# A nanobody against a helix and strand of antibiotic biosynthesis monooxygenase

An arginine projects from a helix of the target, an antibiotic biosynthesis monooxygenase from Alphaproteobacteria, offering a binder both a positive charge and a long side chain to lean on. Nearby lie small helix residues and a β-strand whose backbone is available for hydrogen bonding. All structures and binding outcomes described here are computed rather than measured.

Target sequence: MTALTIIVEFETHEGREEEFTALIREHARKTLEEEPGCLRFEVIKPIERDGTPIPNKVMVNELYANEAAVTAHENNPRLTRVRAANAPLLKSSRLILARSLSAKTTDQGLTPQQLNASNDD

Starting nanobody sequence: EVQLVESGGGLVQPGGSLRLSCAASRFTGEALYEYWVRQAPGKGLEWVSEINRKNGETKYPDSVKGRFTISRDNAKNTLYLQMNSLRPEDTAVYYCAAEVMRRENSYIPEIFYYRGQGTLVTVSS

Folding the sequences together gives this model.
Amino acid sequence: MTALTIIVEFETHEGREEEFTALIREHARKTLEEEPGCLRFEVIKPIERDGTPIPNKVMVNELYANEAAVTAHENNPRLTRVRAANAPLLKSSRLILARSLSAKTTDQGLTPQQLNASNDD
Amino acid sequence: EVQLVESGGGLVQPGGSLRLSCAASRFTGEALYEYWVRQAPGKGLEWVSEINRKNGETKYPDSVKGRFTISRDNAKNTLYLQMNSLRPEDTAVYYCAAEVMRRENSYIPEIFYYRGQGTLVTVSS
Repeated sequence: MTALTIIVEFETHEGREEEFTALIREHARKTLEEEPGCLRFEVIKPIERDGTPIPNKVMVNELYANEAAVTAHENNPRLTRVRAANAPLLKSSRLILARSLSAKTTDQGLTPQQLNASNDD
Repeated sequence: EVQLVESGGGLVQPGGSLRLSCAASRFTGEALYEYWVRQAPGKGLEWVSEINRKNGETKYPDSVKGRFTISRDNAKNTLYLQMNSLRPEDTAVYYCAAEVMRRENSYIPEIFYYRGQGTLVTVSS
């Protein structure tokens, strides 16, 4: 299994979360349209255990078919515009590159439904 | 802590030129990207140039391509934006920005985003 997951945690400036969320959702949509190796690009909101949204934090969960797909994403000409538009809205980000240890799917990666069908720990 | 200070803005006639400067007062970690963005009155932020600090590659949107040039003096740790053939539509506050990667005692790098306070460019006859 050569699929790669990228998880990014973003911290936005106060009052900028809504604007950033709109930009990153559009980036997610375009990435899925343009890059056949991008199998998932989910924009998610971290929450407290009681469901309360954590302010100024937004995350993405991306799945790429292989290393070449990650390289293609990094070389996408649009990414420069996306970084430059997003960066003024952000204080910091933390990027985690990972390989799935629980996947049952070959060559296509996992969707949330496929991942939930596997109960690996 | 990194601080970015823009200068060189002002009033210029259409067709004129300006050169903006962005001096970094302190820099730790590995700079990944530096760029200029602008905000026109009543508008959102618009990217106008980027330089990749690893390979020196520069990029521009169509709205400024051929008129604007981003460059850098590494000895002075200063980023520049040369703006030629200025138009009234270029009127905006211009900000320089940087993405700096730091790697603590972790395999997970953290990227910090810095932006200056801005310099006003007014293009008017």

Numbering is sequential along each chain and follows no antibody scheme. In the starting model, the target's arginine, Arg83, forms a salt bridge with binder Glu50 and touches binder Tyr33. The binder's Tyr35, Leu45, Trp47 and Lys59 cover the neighbouring helical surface, while its third complementarity-determining region (CDR3) runs along the strand. Each trial edits the template, meaning the best design so far, and is compared with it.

## CDR3 along the strand

The first trial changes binder phenylalanine 112 to tyrosine, and predictions suggest the binder may well bind just as before. Either ring rests on target Ser92, so the hydroxyl seems to add little. Binder Tyr35 loses contact with target Ala87, as does binder Lys59 with target Thr80. The starting design remains the template.

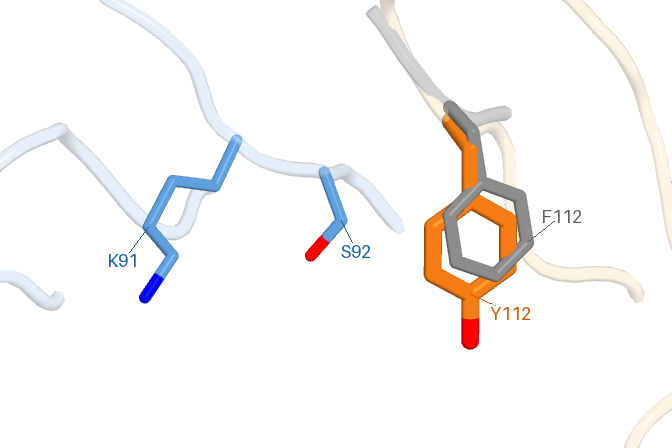
Phenylalanine 112 to tyrosine, with the old side chain in gray, the new in orange, and target Lys91 and Ser92 in blue. Throughout, dashed lines are the polar contacts of just the one model drawn; the description keeps to bonds found in a majority of the models.

With isoleucine 108 to methionine, the modelled binder appears to bind just as tightly. Isoleucine lies against target Arg94 and Ile96, whereas methionine keeps only Ile96. Binder Pro109 gains a backbone hydrogen bond to target Leu95, but there is no net benefit and the edit is dropped.

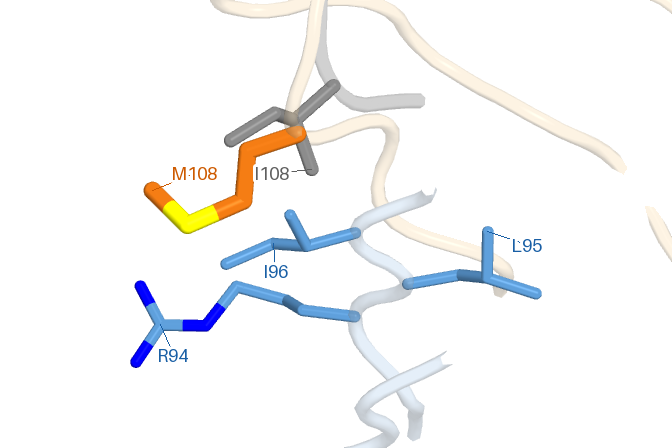
Isoleucine 108 to methionine, beside target Arg94, Leu95 and Ile96.

Once arginine 53 to glutamine, glutamate 110 to tyrosine and isoleucine 111 to tyrosine are combined, binding is expected to decrease. Position 53 has no lasting target contact in either form. Tyr110 settles against target Arg94, Tyr111 keeps the backbone bond to target Ser93, and Pro109 gains one to target Leu95. Binder Lys59 comes near the like charge of target Arg83, but these contacts do not clearly explain the loss. None of the edits is kept.

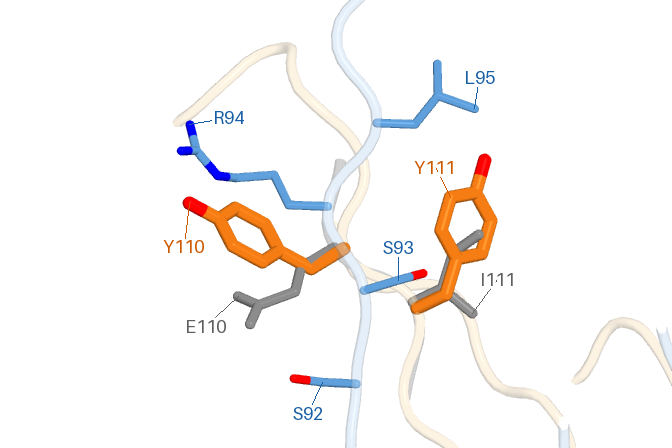
Isoleucine 111 to tyrosine and glutamate 110 to tyrosine, along target Ser92 to Leu95.

## The junction of helix and strand

Changing tyrosine 113 to threonine has the predicted consequence of greatly weakened binding. The binder's tyrosine nestles among target Ala87, Leu90, Lys91, Ser92 and Ser93, pairing its backbone with Lys91 and hydrogen bonding to Ser93. The variant yields no reliable bound structure and is discarded. Threonine is probably too short to span helix and strand as the ring does.

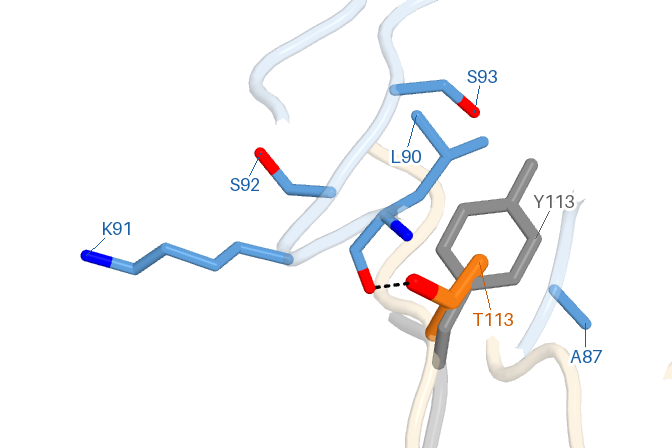
Tyrosine 113 to threonine, among target Ala87 and Leu90 to Ser93.

With tyrosine 33 to phenylalanine, phenylalanine 112 to leucine and tyrosine 113 to leucine, the binder may well, by computation, bind far less avidly. The edits remove a hydroxyl beside target Arg83, a ring from target Ser92 and the phenol at the junction. No dependable complex emerges, and the template stands. Losing Tyr113 is a plausible cause, although this trial does not isolate it.

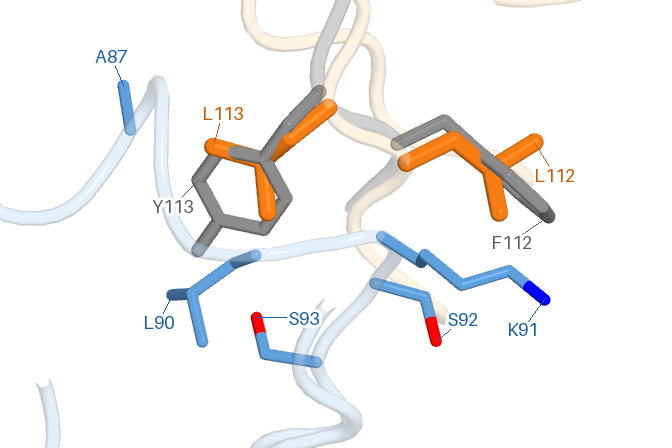
Tyrosine 113 to leucine and phenylalanine 112 to leucine, with target Ala87 and Leu90 to Ser93.

## Side chains across the helix and strand

With lysine 59 to threonine, the binder appears in the model to hold the target equally tightly. Lysine lies against target Thr80 and hydrogen bonds to it, while the shorter threonine scarcely reaches it. That contact therefore seems dispensable, though the template retains lysine.

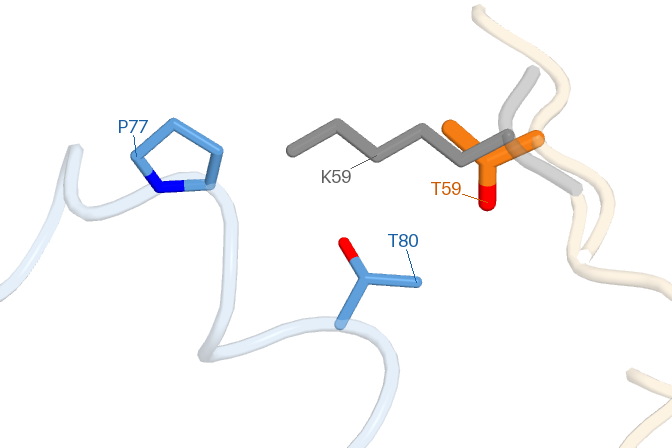
Lysine 59 to threonine, near target Pro77 and Thr80.

Once glutamate 110 to tyrosine is tried alone, binding is expected to stay level with the template. Glutamate only grazes target Ser92 and Ser93, whereas tyrosine leans on target Arg94. Aromatic rings often pair well with arginine, but this pairing brings no evident advantage and is not adopted.

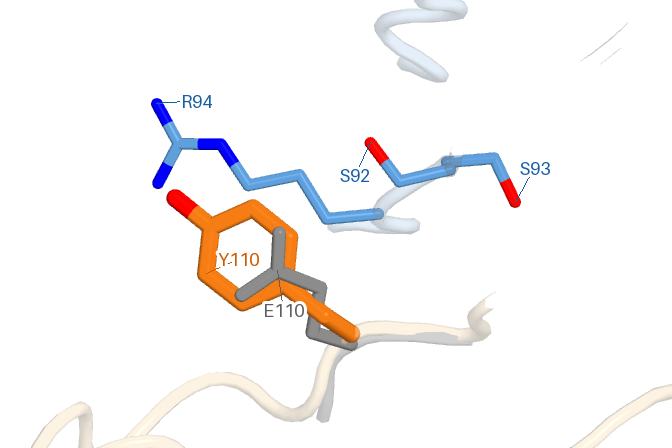
Glutamate 110 to tyrosine, beside target Ser92, Ser93 and Arg94.

The computed consequence of isoleucine 108 to tyrosine is preserved binding. The ring covers target Arg94 and Ile96 as isoleucine does, while binder Tyr35 slips off target Ala87. Position 108 seems to tolerate differently shaped side chains, and isoleucine stays.

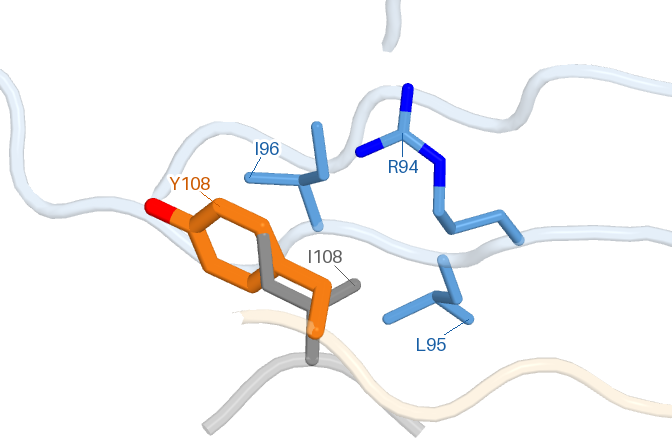
Isoleucine 108 to tyrosine, beside target Arg94, Leu95 and Ile96.

With tyrosine 33 to glutamine, tyrosine 35 to histidine and tyrosine 113 to tryptophan, modelling suggests the binder may well bind much less avidly. The original rings cover target Arg83, Ala84, Ala87 and the junction, but the variant cannot be placed with confidence and is set aside. Smaller polar residues may cover the helix poorly, or tryptophan may crowd the junction.

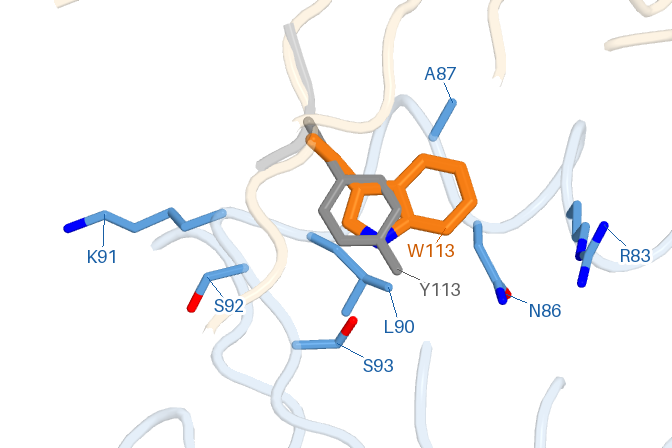
Tyrosine 113 to tryptophan, with target Arg83, Asn86, Ala87 and Leu90 to Ser93.

## The strand around target Leu95

With proline 109 to phenylalanine, isoleucine 111 to tyrosine and phenylalanine 112 to tyrosine, the modelled binder appears to bind more tightly. Where proline merely brushes the strand, Phe109 lies against target Leu95 and forms a backbone hydrogen bond with it. Tyr111 also reaches Leu95 while keeping its backbone bond to target Ser93, and Tyr112 stays on target Ser92. Enclosing the hydrophobic leucine with rings plausibly explains the gain, even though binder Lys59 approaches target Arg83. No single edit can take the credit, and all three enter the template.

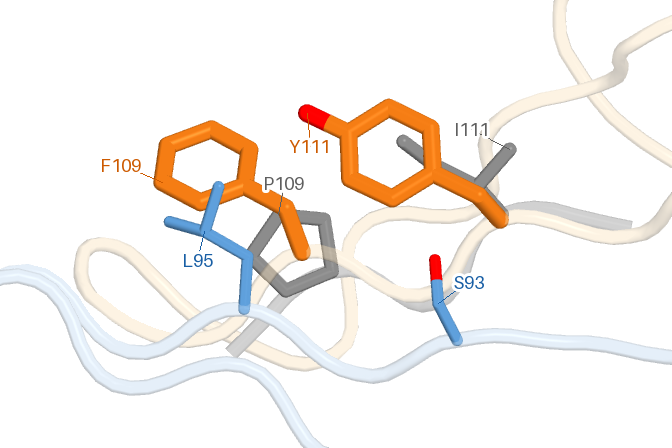
Isoleucine 111 to tyrosine and proline 109 to phenylalanine, with target Ser93 and Leu95.

Once glutamate 104 to valine, isoleucine 108 to tryptophan and phenylalanine 109 to tryptophan are introduced, binding is expected to fall relative to this new template. Position 104 makes no persistent contact either way. Trp108 adds target Ile96 to its Arg94 contact, Trp109 preserves the interactions with target Leu95, and binder Glu110 now meets Arg94. The contacts leave the decline unexplained, and the edits are dropped.

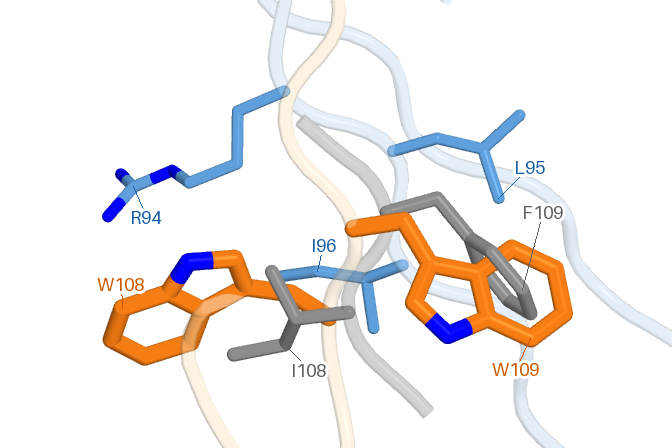
Phenylalanine 109 to tryptophan and isoleucine 108 to tryptophan, along target Arg94 to Ile96.

For tyrosine 111 to glutamate, the predicted consequence is weakened binding. The backbone bond to target Ser93 survives, but contact with target Leu95 disappears. A new salt bridge between binder Glu110 and target Arg94 apparently fails to compensate, so tyrosine stays.

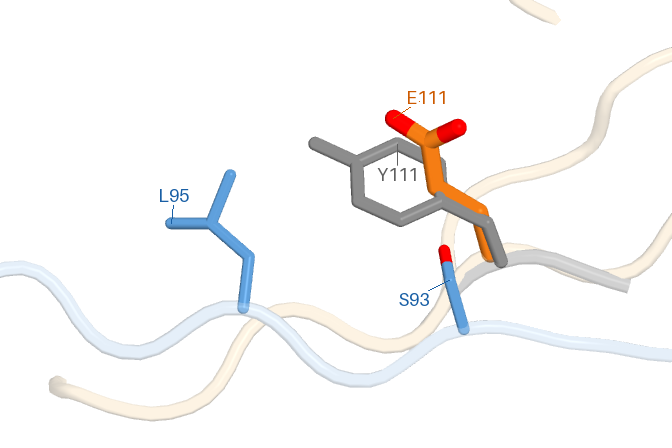
Tyrosine 111 to glutamate, beside target Ser93 and Leu95.

With tyrosine 111 to glutamine, the binder may well bind less avidly, according to the model. Glutamine likewise keeps the bond to target Ser93, loses target Leu95 and is rejected. Because it is neutral, the shared problem is more likely lost packing than added charge.

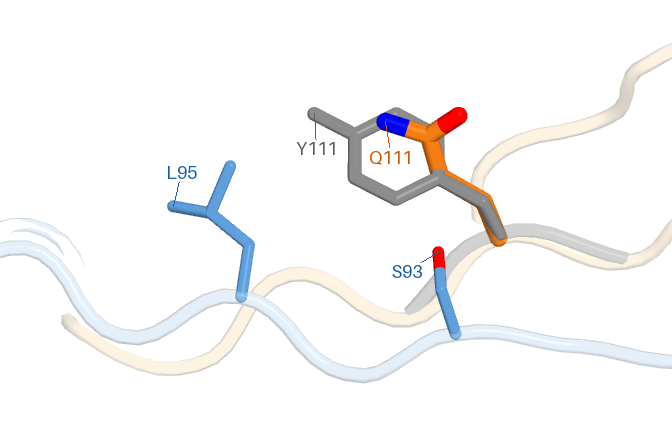
Tyrosine 111 to glutamine, beside target Ser93 and Leu95.

## From target Arg83 to the strand

With tyrosine 33 to histidine, glutamate 99 to aspartate and tyrosine 111 to aspartate, the binder appears in prediction to bind far less tightly. In the template, Tyr33 rests on target Arg83, Glu99 skims it, and Tyr111 covers target Leu95. The variant has no trustworthy bound arrangement and is dropped. Aspartate probably suits Leu95 poorly, but the other edits may contribute.

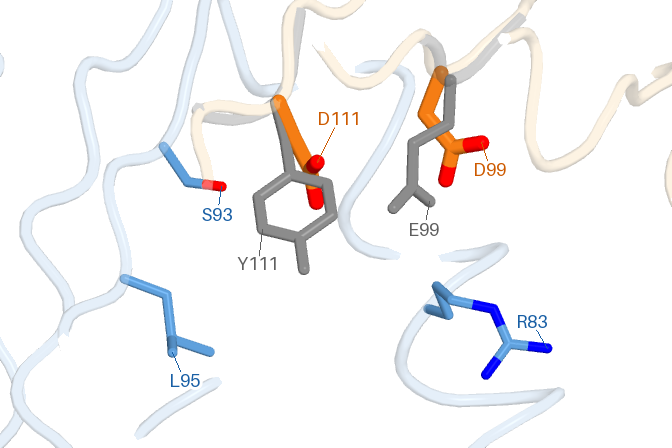
Tyrosine 111 to aspartate and glutamate 99 to aspartate, with target Arg83, Ser93 and Leu95.

Once glutamate 110 to tyrosine, tyrosine 111 to arginine and tyrosine 113 to methionine are combined, binding is expected to drop sharply. The new contacts cannot be modelled reliably, and the template is unchanged. Since Tyr110 alone is tolerated in the starting design, removal of the rings at target Leu95 and the junction is the likelier cause.

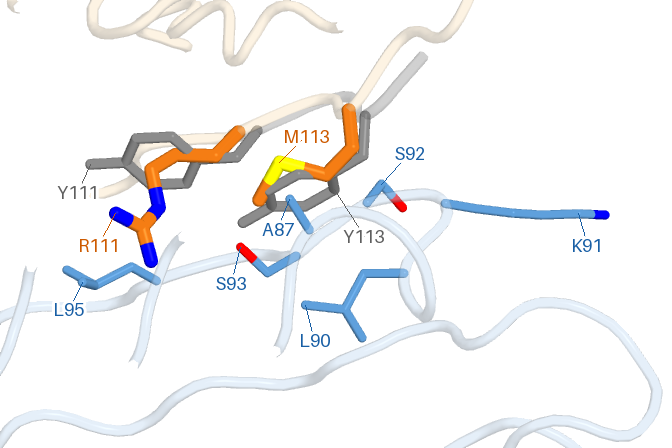
Tyrosine 113 to methionine and tyrosine 111 to arginine, with target Ala87, Leu90 to Ser93 and Leu95.

The modelled consequence of tyrosine 35 to tryptophan is strengthened binding. In this template either residue contacts target Arg83, Ala84 and Ala87, but the broader indole may cover the low surface of the alanines more fully. Binder Lys59 also leaves the vicinity of Arg83, although that happens in unsuccessful variants too. Trp35 is carried forward.

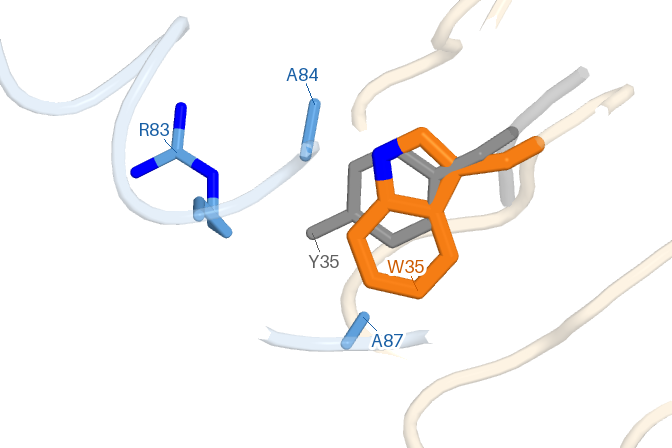
Tyrosine 35 to tryptophan, against target Arg83, Ala84 and Ala87.

With glutamate 110 to asparagine, computation suggests the binder may well bind more avidly. The edit shortens the side chain and removes a negative charge, yet both residues only graze target Ser93 and Arg94, so the contacts do not explain the gain. Asn110 joins the template.

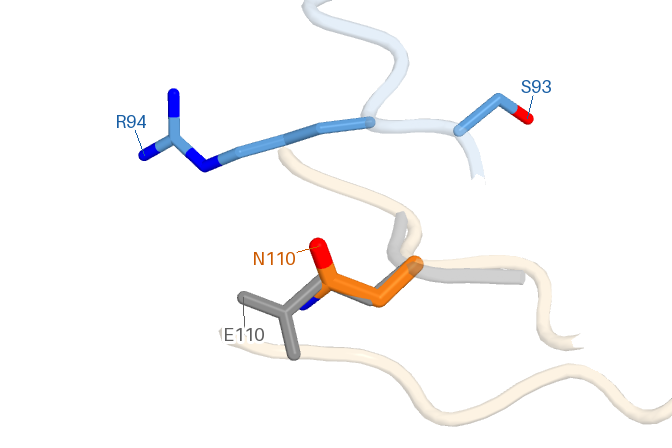
Glutamate 110 to asparagine, beside target Ser93 and Arg94.

## The interface as a whole

The best design overall carries Trp35, Phe109, Asn110, Tyr111 and Tyr112. It is predicted to bind far better than the starting nanobody, with moderate confidence in the modelled interface.

Final sequence: EVQLVESGGGLVQPGGSLRLSCAASRFTGEALYEWWVRQAPGKGLEWVSEINRKNGETKYPDSVKGRFTISRDNAKNTLYLQMNSLRPEDTAVYYCAAEVMRRENSYIFNYYYYRGQGTLVTVSS

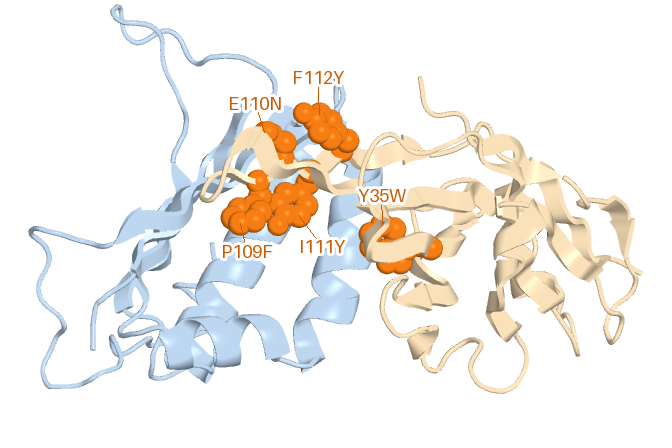
The final complex, with the target in pale blue, the binder in pale orange and side chains that differ from the start as orange spheres.

The predictions favor a CDR3 that pairs with the target's strand, bonding the backbones of binder residues 107, 109, 111 and 113 to target Leu97, Leu95, Ser93 and Lys91, respectively. On that backbone they favor tyrosine at 113 to fill the junction, Phe109 and Tyr111 around Leu95, and asparagine over glutamate at 110. Against the helix, they prefer tryptophan to tyrosine at binder position 35. Binder Tyr33, Leu45 and Trp47 add packing, and Glu50 and Glu104 form salt bridges with target Arg83 and Arg94, although no trial isolates their contributions.

Binder positions 59, 108 and 112 tolerate the single edits tried, without benefit. The predictions argue against replacing Tyr113, against exchanging the ring at 111 for an acid or amide, and against assuming that more bulk or an extra contact with target Arg94 will tighten binding.